# Mutating a minibinder against the copper-sensing repressor CsoR

The target was the copper-sensing transcriptional repressor CsoR from Bacteria candidate phyla.

Target sequence: MAQNHANRDKAVINFKKAQTHLARIQKMLSEDAYCVDIMQQNLAVIGLLKSAHKMLMEDHLHSCFQSAMQSDDNKVKSKMTDEILTVMNLLNR

Starting binder: MSRRERRRAFRRALRNFKDALRDALPANIPANDGSPRDKRRGREAREEVLRRFDEYKRASDAL

Backbone model:
Amino acid sequence: MAQNHANRDKAVINFKKAQTHLARIQKMLSEDAYCVDIMQQNLAVIGLLKSAHKMLMEDHLHSCFQSAMQSDDNKVKSKMTDEILTVMNLLNR
Amino acid sequence: MSRRERRRAFRRALRNFKDALRDALPANIPANDGSPRDKRRGREAREEVLRRFDEYKRASDAL
């Protein structure tokens, strides 16, 4: 109720769209479609995945991160913070 | 806004979000008895993480 599940639902939609796009890319490869058209479809998948990632992170920051930072276990707080930083560094390398 | 300006804004927003995360950790580790001041500082730091993530999202979307 207090959690923003709308972002998680939107992320699922974006993952489903990406899956459909990937199937289309495979079909285009089997038909020897122009490679630039295939690359443009691949860029669309990357966009969908990046959008889903931001939705998941937003959901996580409003839910699991908030709970962890208010827990009684400082190791849980530190681990959660390190995990988020690691993911952000990997994505934006 | 130019492409260079958008990339600069993005890098700044990313840095600010990471800094907010790093600041939230000590702000949410009690140094004493969990006074109202300490609890407020912890809450404000957690809220700052959310604000900086919003800024990061907007900058990322503008690329």
């Amino acid at each position: 109720m207090a959690q923003n599940h709308a972002n998680r639902d939107k992320a699922v939609i974006n993952f489903k769209k990406a899956q459909t796009h990937l199937a289309r890319i495979q079909k285009m490869l089997s038909e020897d479609a122009y490679c630039v058209d295939i690359m443009q479809q691949n860029l669309a998948v990357i966009g969908l995945l990046k959008s889903a990632h931001k939705m998941l992170m937003e959901d996580h920051l409003h839910s699991c991160f908030q709970s962890a930072m208010q827990s009684d276990d400082n190791k849980v707080k530190s681990k959660m913070t390190d995990e988020i930083l690691t993911v952000m560094n990997l994505l934006n390398r | 806004m130019s492409r260079r300006e958008r990339r600069r804004a993005f890098r700044r927003a990313l840095r600010n979000f990471k800094d907010a995360l790093r600041d939230a950790l000590p702000a949410n580790i009690p140094a004493n008895d969990g006074s109202p001041r300490d609890k407020r500082r912890g809450r404000e730091a957690r809220e700052e993480v959310l604000r900086r993530f919003d800024e990061y999202k907007r900058a990322s979307d503008a690329l």

Every structure and binding effect described here was predicted by computation, and none was measured.

## Design 1

The binder received p.Leu21Trp in helix 1 and p.Phe53Asp in helix 2. Leu21 had rested against target Phe65, Ile84 and Leu85, and Phe53 against target Lys54, Met57, Glu58 and Leu61.

Predicted affinity was far lower, so the starting binder remained the running best. No reliable binding pose emerged. Tryptophan may have crowded its site, or aspartate may have been poorly tolerated beside hydrophobic side chains and the acidic Glu58.

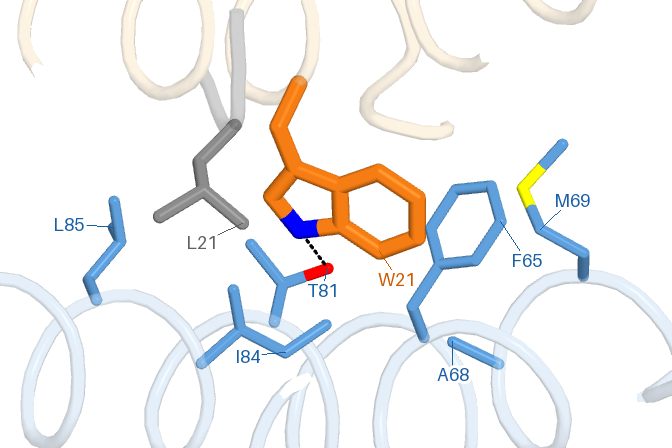
The p.Leu21Trp site near target Phe65, Ile84 and Leu85, with the old side chain gray, the new one orange and target residues blue. Throughout, dashed lines are the polar contacts of just the one model drawn; the discussion ignores those that don't recur across predictions.

## Design 2

Next came p.Pro30Arg with p.Phe53Met. Pro30, in helix 1, had no stable target contact, while Phe53 lay on target Lys54, Met57, Glu58 and Leu61.

The pair was computed to be favorable and became the running best. Met53 kept the same partners, and Arg30 found no lasting one. Binder Asn32 gained hydrogen bonds to target Asn74 and the Asp72 backbone, and binder Asn28 settled against target Lys77, although binder Phe17 lost target Ile84. Removing proline may have let the end of helix 1 adjust, but neither mutation was tested alone.

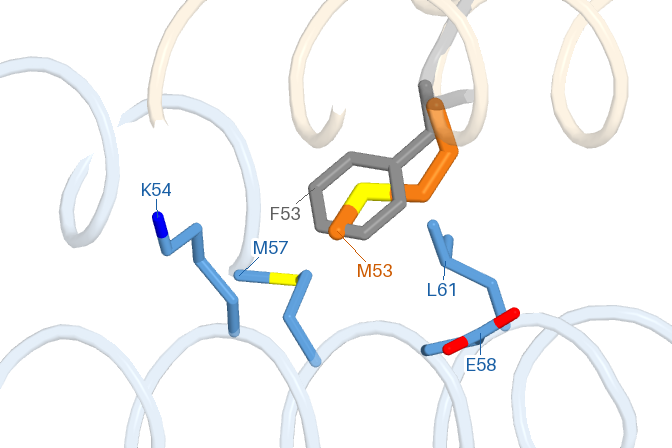
The p.Phe53Met site with target Lys54, Met57, Glu58 and Leu61.

## Design 3

Both p.Asp54Lys and p.Tyr56Gln fell in helix 2. Binder Asp54 had sat near the like-charged target Glu58, and Tyr56 had touched target Met88.

Together they were expected to hurt binding badly and were dropped. The binder could not be placed with confidence. Lysine should in principle relieve the repulsion, so losing the tyrosine ring was a plausible cause, though an unproven one.

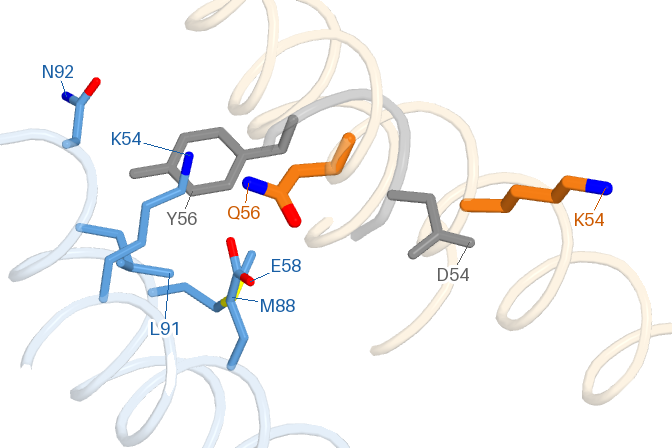
The p.Tyr56Gln and p.Asp54Lys sites near target Glu58, Met88 and Asn92.

## Design 4

A single mutation, p.Ile29Leu, changed a helix 1 residue that leaned on target Asn74.

It was expected to reduce affinity, and Ile29 stayed. Leucine still reached Asn74, and binder Phe17 picked up target Met57. However, binder Asn28 lost its packing against target Lys77, and binder Asn32 its hydrogen bond to the target Asp72 backbone. Moving the side chain's branch point apparently disturbed its neighbors.

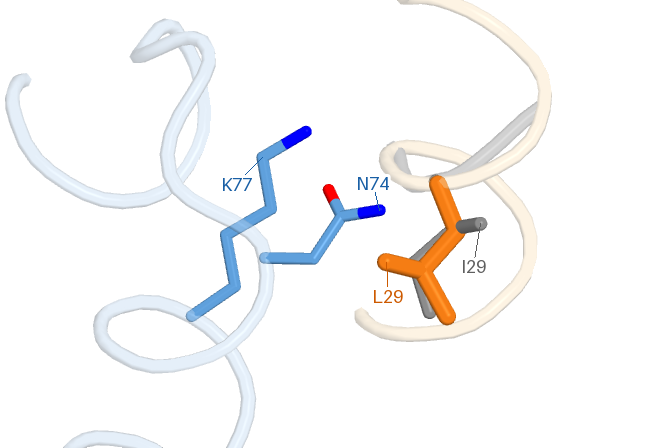
The p.Ile29Leu site beside target Asn74 and Lys77.

## Design 5

This design combined p.Arg22Trp and p.Asn28Glu in helix 1. Arg22 had only grazed target Leu85. Asn28 had contacted target Met69 and Lys77, with its backbone hydrogen-bonded to the latter.

The combination was computed to be strongly unfavorable and was discarded. With no dependable pose, there were no contacts to explain why. Placing a glutamate near a target lysine was evidently not sufficient in this pairing.

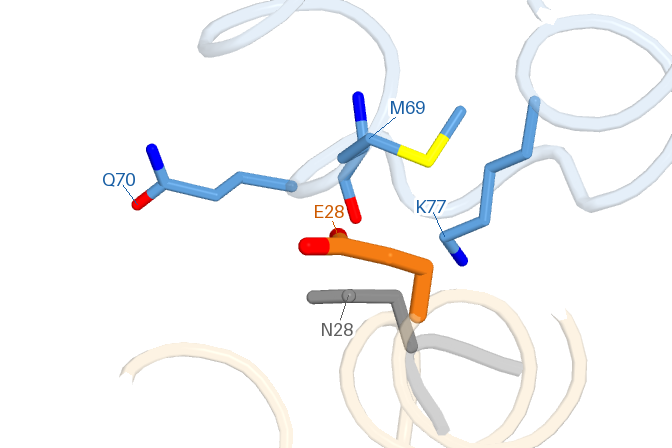
The p.Asn28Glu variant overlaid on the earlier pose, with target Met69, Gln70 and Lys77.

## Design 6

The mutations were p.Pro26Ala in helix 1 and p.Ser60Asp in helix 2. Pro26 had no persistent partner, whereas Ser60 touched and hydrogen-bonded to target Lys54.

Predicted affinity was higher, making this the running best. Asp60 formed salt bridges with target Lys50 and Lys54, while Ala26 made no lasting contact. An acid suits that basic patch, and alanine generally suits a helix better than proline, so either change could have contributed.

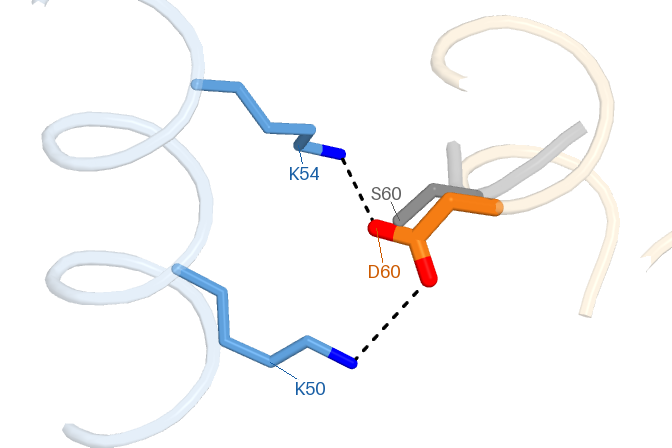
The p.Ser60Asp site with target Lys50 and Lys54.

## Design 7

Helix 1 took p.Phe10Val and p.Leu21Pro. Phe10 had brushed target Asn92, and Leu21 had nestled among target Phe65, Ile84 and Leu85.

These mutations were expected to reduce affinity sharply, and neither was kept. Val10 had no stable contact. Pro21 retained leucine's partners and added target Met88, but binder Lys18 shifted from Leu85 to Met88, and binder Tyr56 lost Met88. Proline lacks the backbone amide hydrogen that a helix uses, so it may have distorted this stretch.

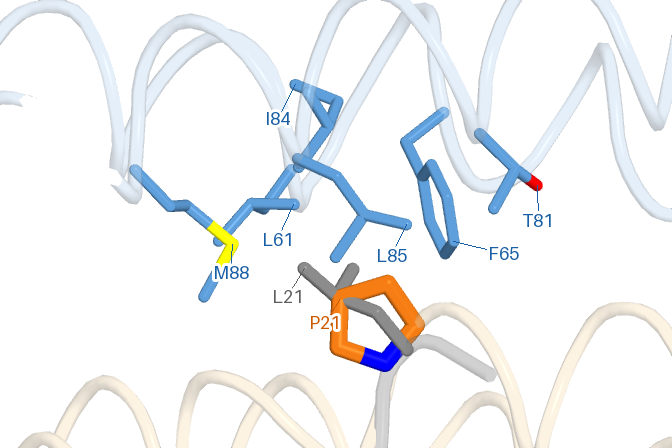
The p.Leu21Pro site among target Phe65, Ile84, Leu85 and Met88.

## Design 8

Here p.Ile29Lys accompanied p.Asn32Glu, late in helix 1. Ile29 had touched target Asn74. Asn32 had hydrogen-bonded to target Asn74 and Lys77 and to the backbone of target Ser71 and Asp72.

Predicted affinity was much lower, leaving the running best unchanged. No trustworthy pose was found. Glutamate's side chain cannot donate hydrogen bonds as asparagine's does, and the new lysine may also have been repelled by target Lys77.

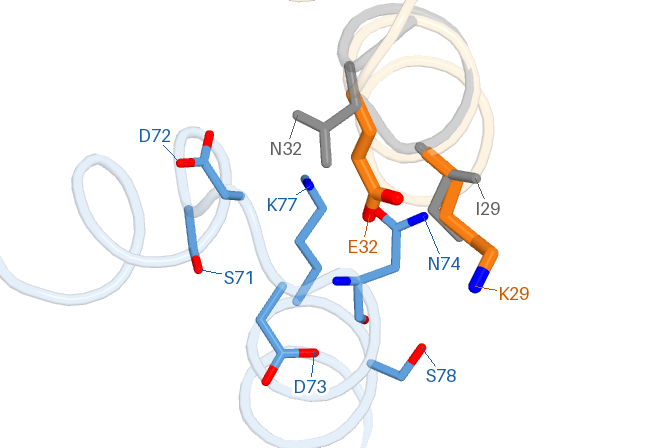
The p.Asn32Glu and p.Ile29Lys variant overlaid on the earlier pose, near target Ser71, Asp72, Asn74 and Lys77.

## Design 9

This design paired p.Ala24Val in helix 1 with p.Asp61Glu in helix 2. Ala24 had made glancing contact with target Phe65 and Met69, and binder Asp61 had a salt bridge to target Lys54.

The pair was expected to hurt considerably and was set aside. Val24 packed more fully on Phe65 and Met69, but binder Val49 lost Phe65, and Glu61 did not keep the salt bridge. Valine may have displaced a neighbor, while the longer acid may have put its charge out of position.

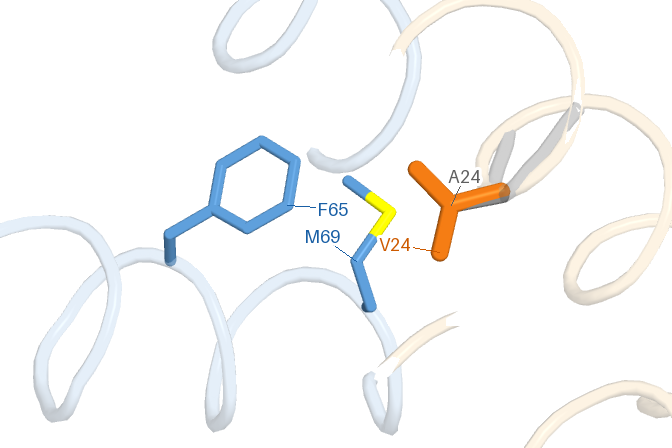
The p.Ala24Val site facing target Phe65 and Met69.

## Design 10

The next mutations were p.Leu21Val and p.Asp60Ile. Binder Leu21 had contacted target Phe65, Ile84 and Leu85, and Asp60 had paired with target Lys50 and Lys54.

The result was computed to be highly unfavorable and was not carried forward. Val21 kept the same partners. Ile60 touched Lys54 but could form no salt bridge, and binder Met53 lost its contact with that lysine. Lost charge pairing probably mattered, perhaps along with a looser fit from the shorter valine.

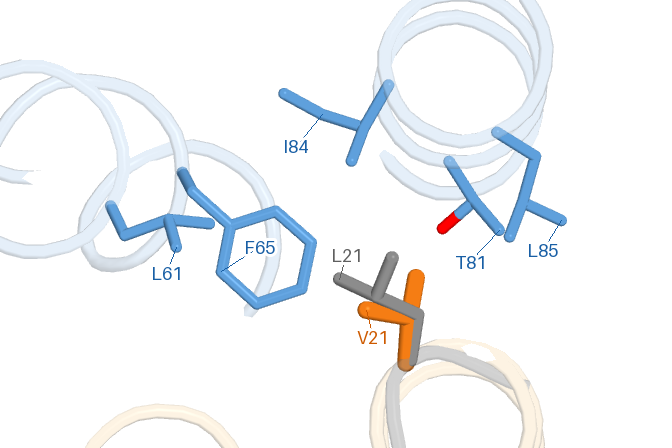
The p.Leu21Val site with target Phe65, Ile84 and Leu85.

## Design 11

The lone mutation p.Met53Tyr altered a helix 2 residue that by then lay against target Lys54, Met57 and Leu61.

It was expected to enhance affinity and joined the running best. Tyr53 covered target Met57, Glu58 and Leu61. A ring with a polar tip may suit this boundary between hydrophobic and charged surface, although no hydrogen bond from the hydroxyl to the target was seen.

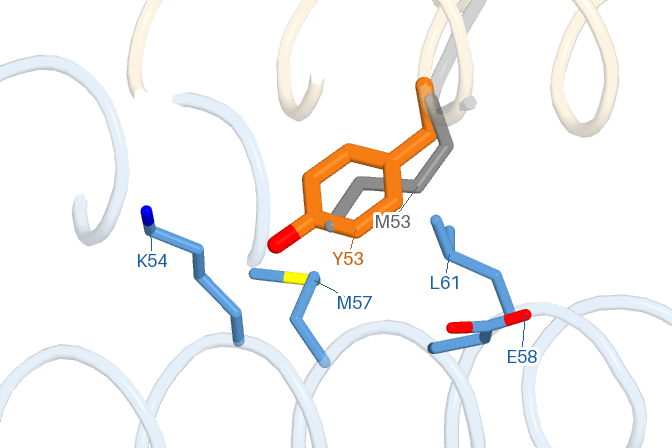
The p.Met53Tyr site beside target Lys54, Met57, Glu58 and Leu61.

## Design 12

With p.Asn32Tyr, the binder exchanged the helix 1 residue that hydrogen-bonded to target Asn74, Lys77 and the backbone of Ser71 and Asp72.

Predicted affinity was far lower, so Asn32 was retained. Tyr32 turned up on a different patch, against target His53, Lys54 and Met57, with its backbone bonded to target Asn92. Binder Asn28 also lost target Lys77. This suggested that the ring did not fit the polar loop site and that the binder had repositioned.

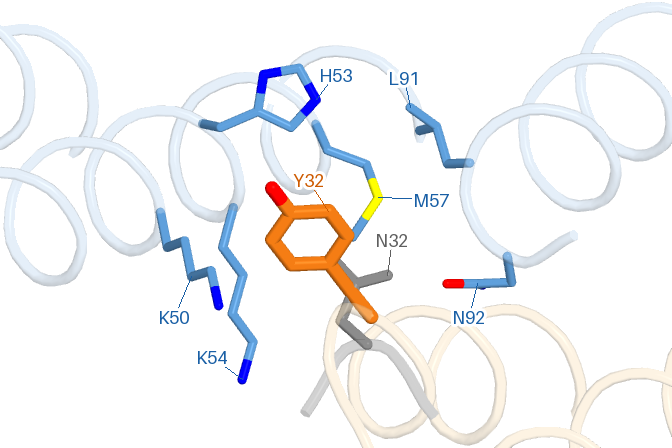
The p.Asn32Tyr site, with the earlier binder overlaid on the variant's pose, near target His53, Lys54, Met57 and Asn92.

## Design 13

Also in helix 1, p.Asn28Phe replaced a side chain lying against target Met69 and Lys77.

This mutation was expected to reduce affinity greatly and was rejected. Phe28 kept those partners and reached target Phe65 too. However, binder Asn32 lost its hydrogen bonds to target Lys77 and the Ser71 backbone, and binder Arg46 lost its bond to target Gln66. The extra bulk seemed to buy packing at the expense of polar contacts.

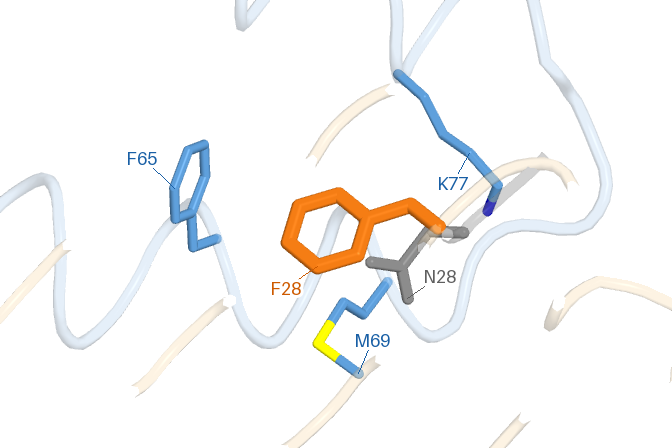
The p.Asn28Phe site with target Phe65, Met69 and Lys77.

## Design 14

The binder took p.Phe17Leu in helix 1 and p.Leu50Gln in helix 2. Phe17 had spanned target Leu61, Ile84 and Met88, while Leu50 had touched target Leu61 and His62.

The pair was computed to be unfavorable, and the running best stood. Leu17 reached only Met88. Gln50 touched and hydrogen-bonded to His62 but left Leu61. The new bond probably did not repay the loss of hydrophobic coverage.

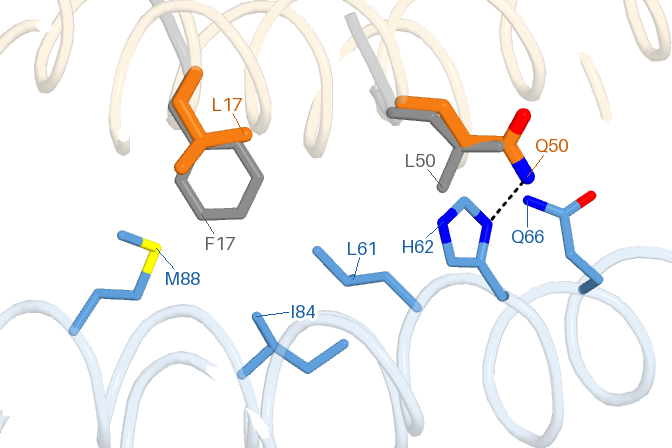
The p.Leu50Gln and p.Phe17Leu sites near target Leu61, His62, Ile84 and Met88.

## Design 15

This design joined p.Phe17Met to p.Tyr53Leu. The old binder rings had shared target Leu61, with Phe17 also on target Ile84 and Met88, and Tyr53 on target Met57 and Glu58.

Predicted affinity was lower, and both rings stayed. Met17 held only Met88, Leu53 lost Met57, and binder Tyr56 slipped off Met88. Despite some gains elsewhere, such as binder Ala24 against target Phe65, the replacements appeared to cover this hydrophobic surface less well.

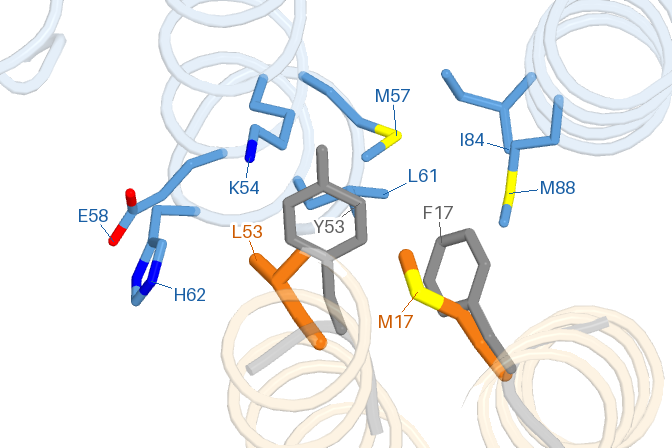
The p.Tyr53Leu and p.Phe17Met sites with target Met57, Glu58, Leu61, Ile84 and Met88.

## Design 16

Helix 2 received p.Arg46Pro and p.Val49Ile. Arg46 had stretched along target Gln66, Met69 and Gln70, hydrogen-bonding to Gln66, and Val49 had rested on target Phe65.

The mutations were expected to hurt severely and were not adopted. Ile49 added target Leu61, but Pro46 kept only its packing against Gln66. Binder Asn28 gained hydrogen bonds, while binder Asn32 lost its bond to the target Ser71 backbone. Losing arginine's reach and putting proline in a helix were the likelier causes, though isoleucine was not tested alone.

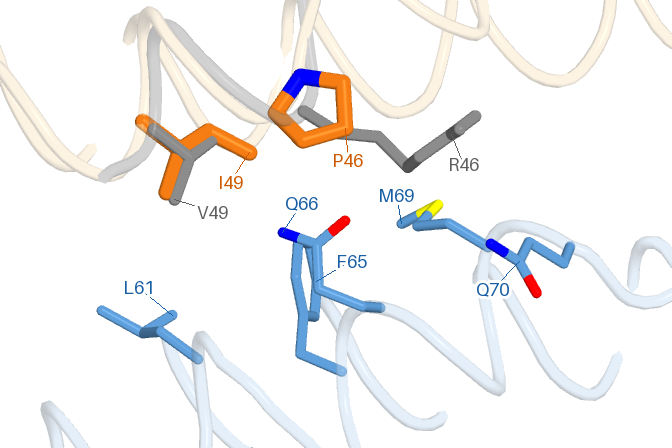
The p.Arg46Pro and p.Val49Ile sites near target Leu61, Phe65, Gln66, Met69 and Gln70.

## The final binder and what CsoR wants

Design 11 was the best overall, carrying p.Pro26Ala, p.Pro30Arg, p.Phe53Tyr (by way of methionine) and p.Ser60Asp. Its predicted affinity was far higher than the starting binder's, and its interface was modelled with confidence.

Final binder: MSRRERRRAFRRALRNFKDALRDALAANIRANDGSPRDKRRGREAREEVLRRYDEYKRADDAL

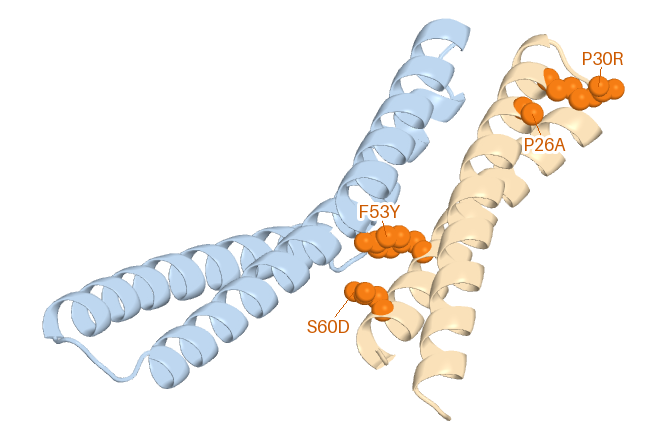
The whole final complex, with the target pale blue, the binder pale orange and side chains that differ from the start as orange spheres.

The predictions favored a hydrophobic center, with binder Phe17 and Leu21 covering target Leu61, Phe65, Ile84, Leu85 and Met88, supported by binder Val49, Leu50 and Tyr56. At binder position 53 they preferred tyrosine, against target Met57, Glu58 and Leu61. That was the only gain traced to a single mutation.

Around this center, they favored closely fitted polar contacts. Binder Asn32 supplied a small amide for the target's Ser71 to Lys77 stretch, with binder Asn28 and the beta-branched Ile29 alongside. Binder Arg46 reached target Gln66, and the short acids at binder positions 60 and 61 paired with target Lys54.

The predictions argued against aromatic bulk at binder positions 28 and 32 and against leucine at 29. Less certainly, because these mutations came in pairs, they disfavored new prolines within the helices, resizing Leu21, removing the rings at 17 or 56, placing an acid at 53, and giving up the salt bridges at 60 or 61. Extra packing at one position was often accompanied by lower predicted affinity when established contacts nearby were lost.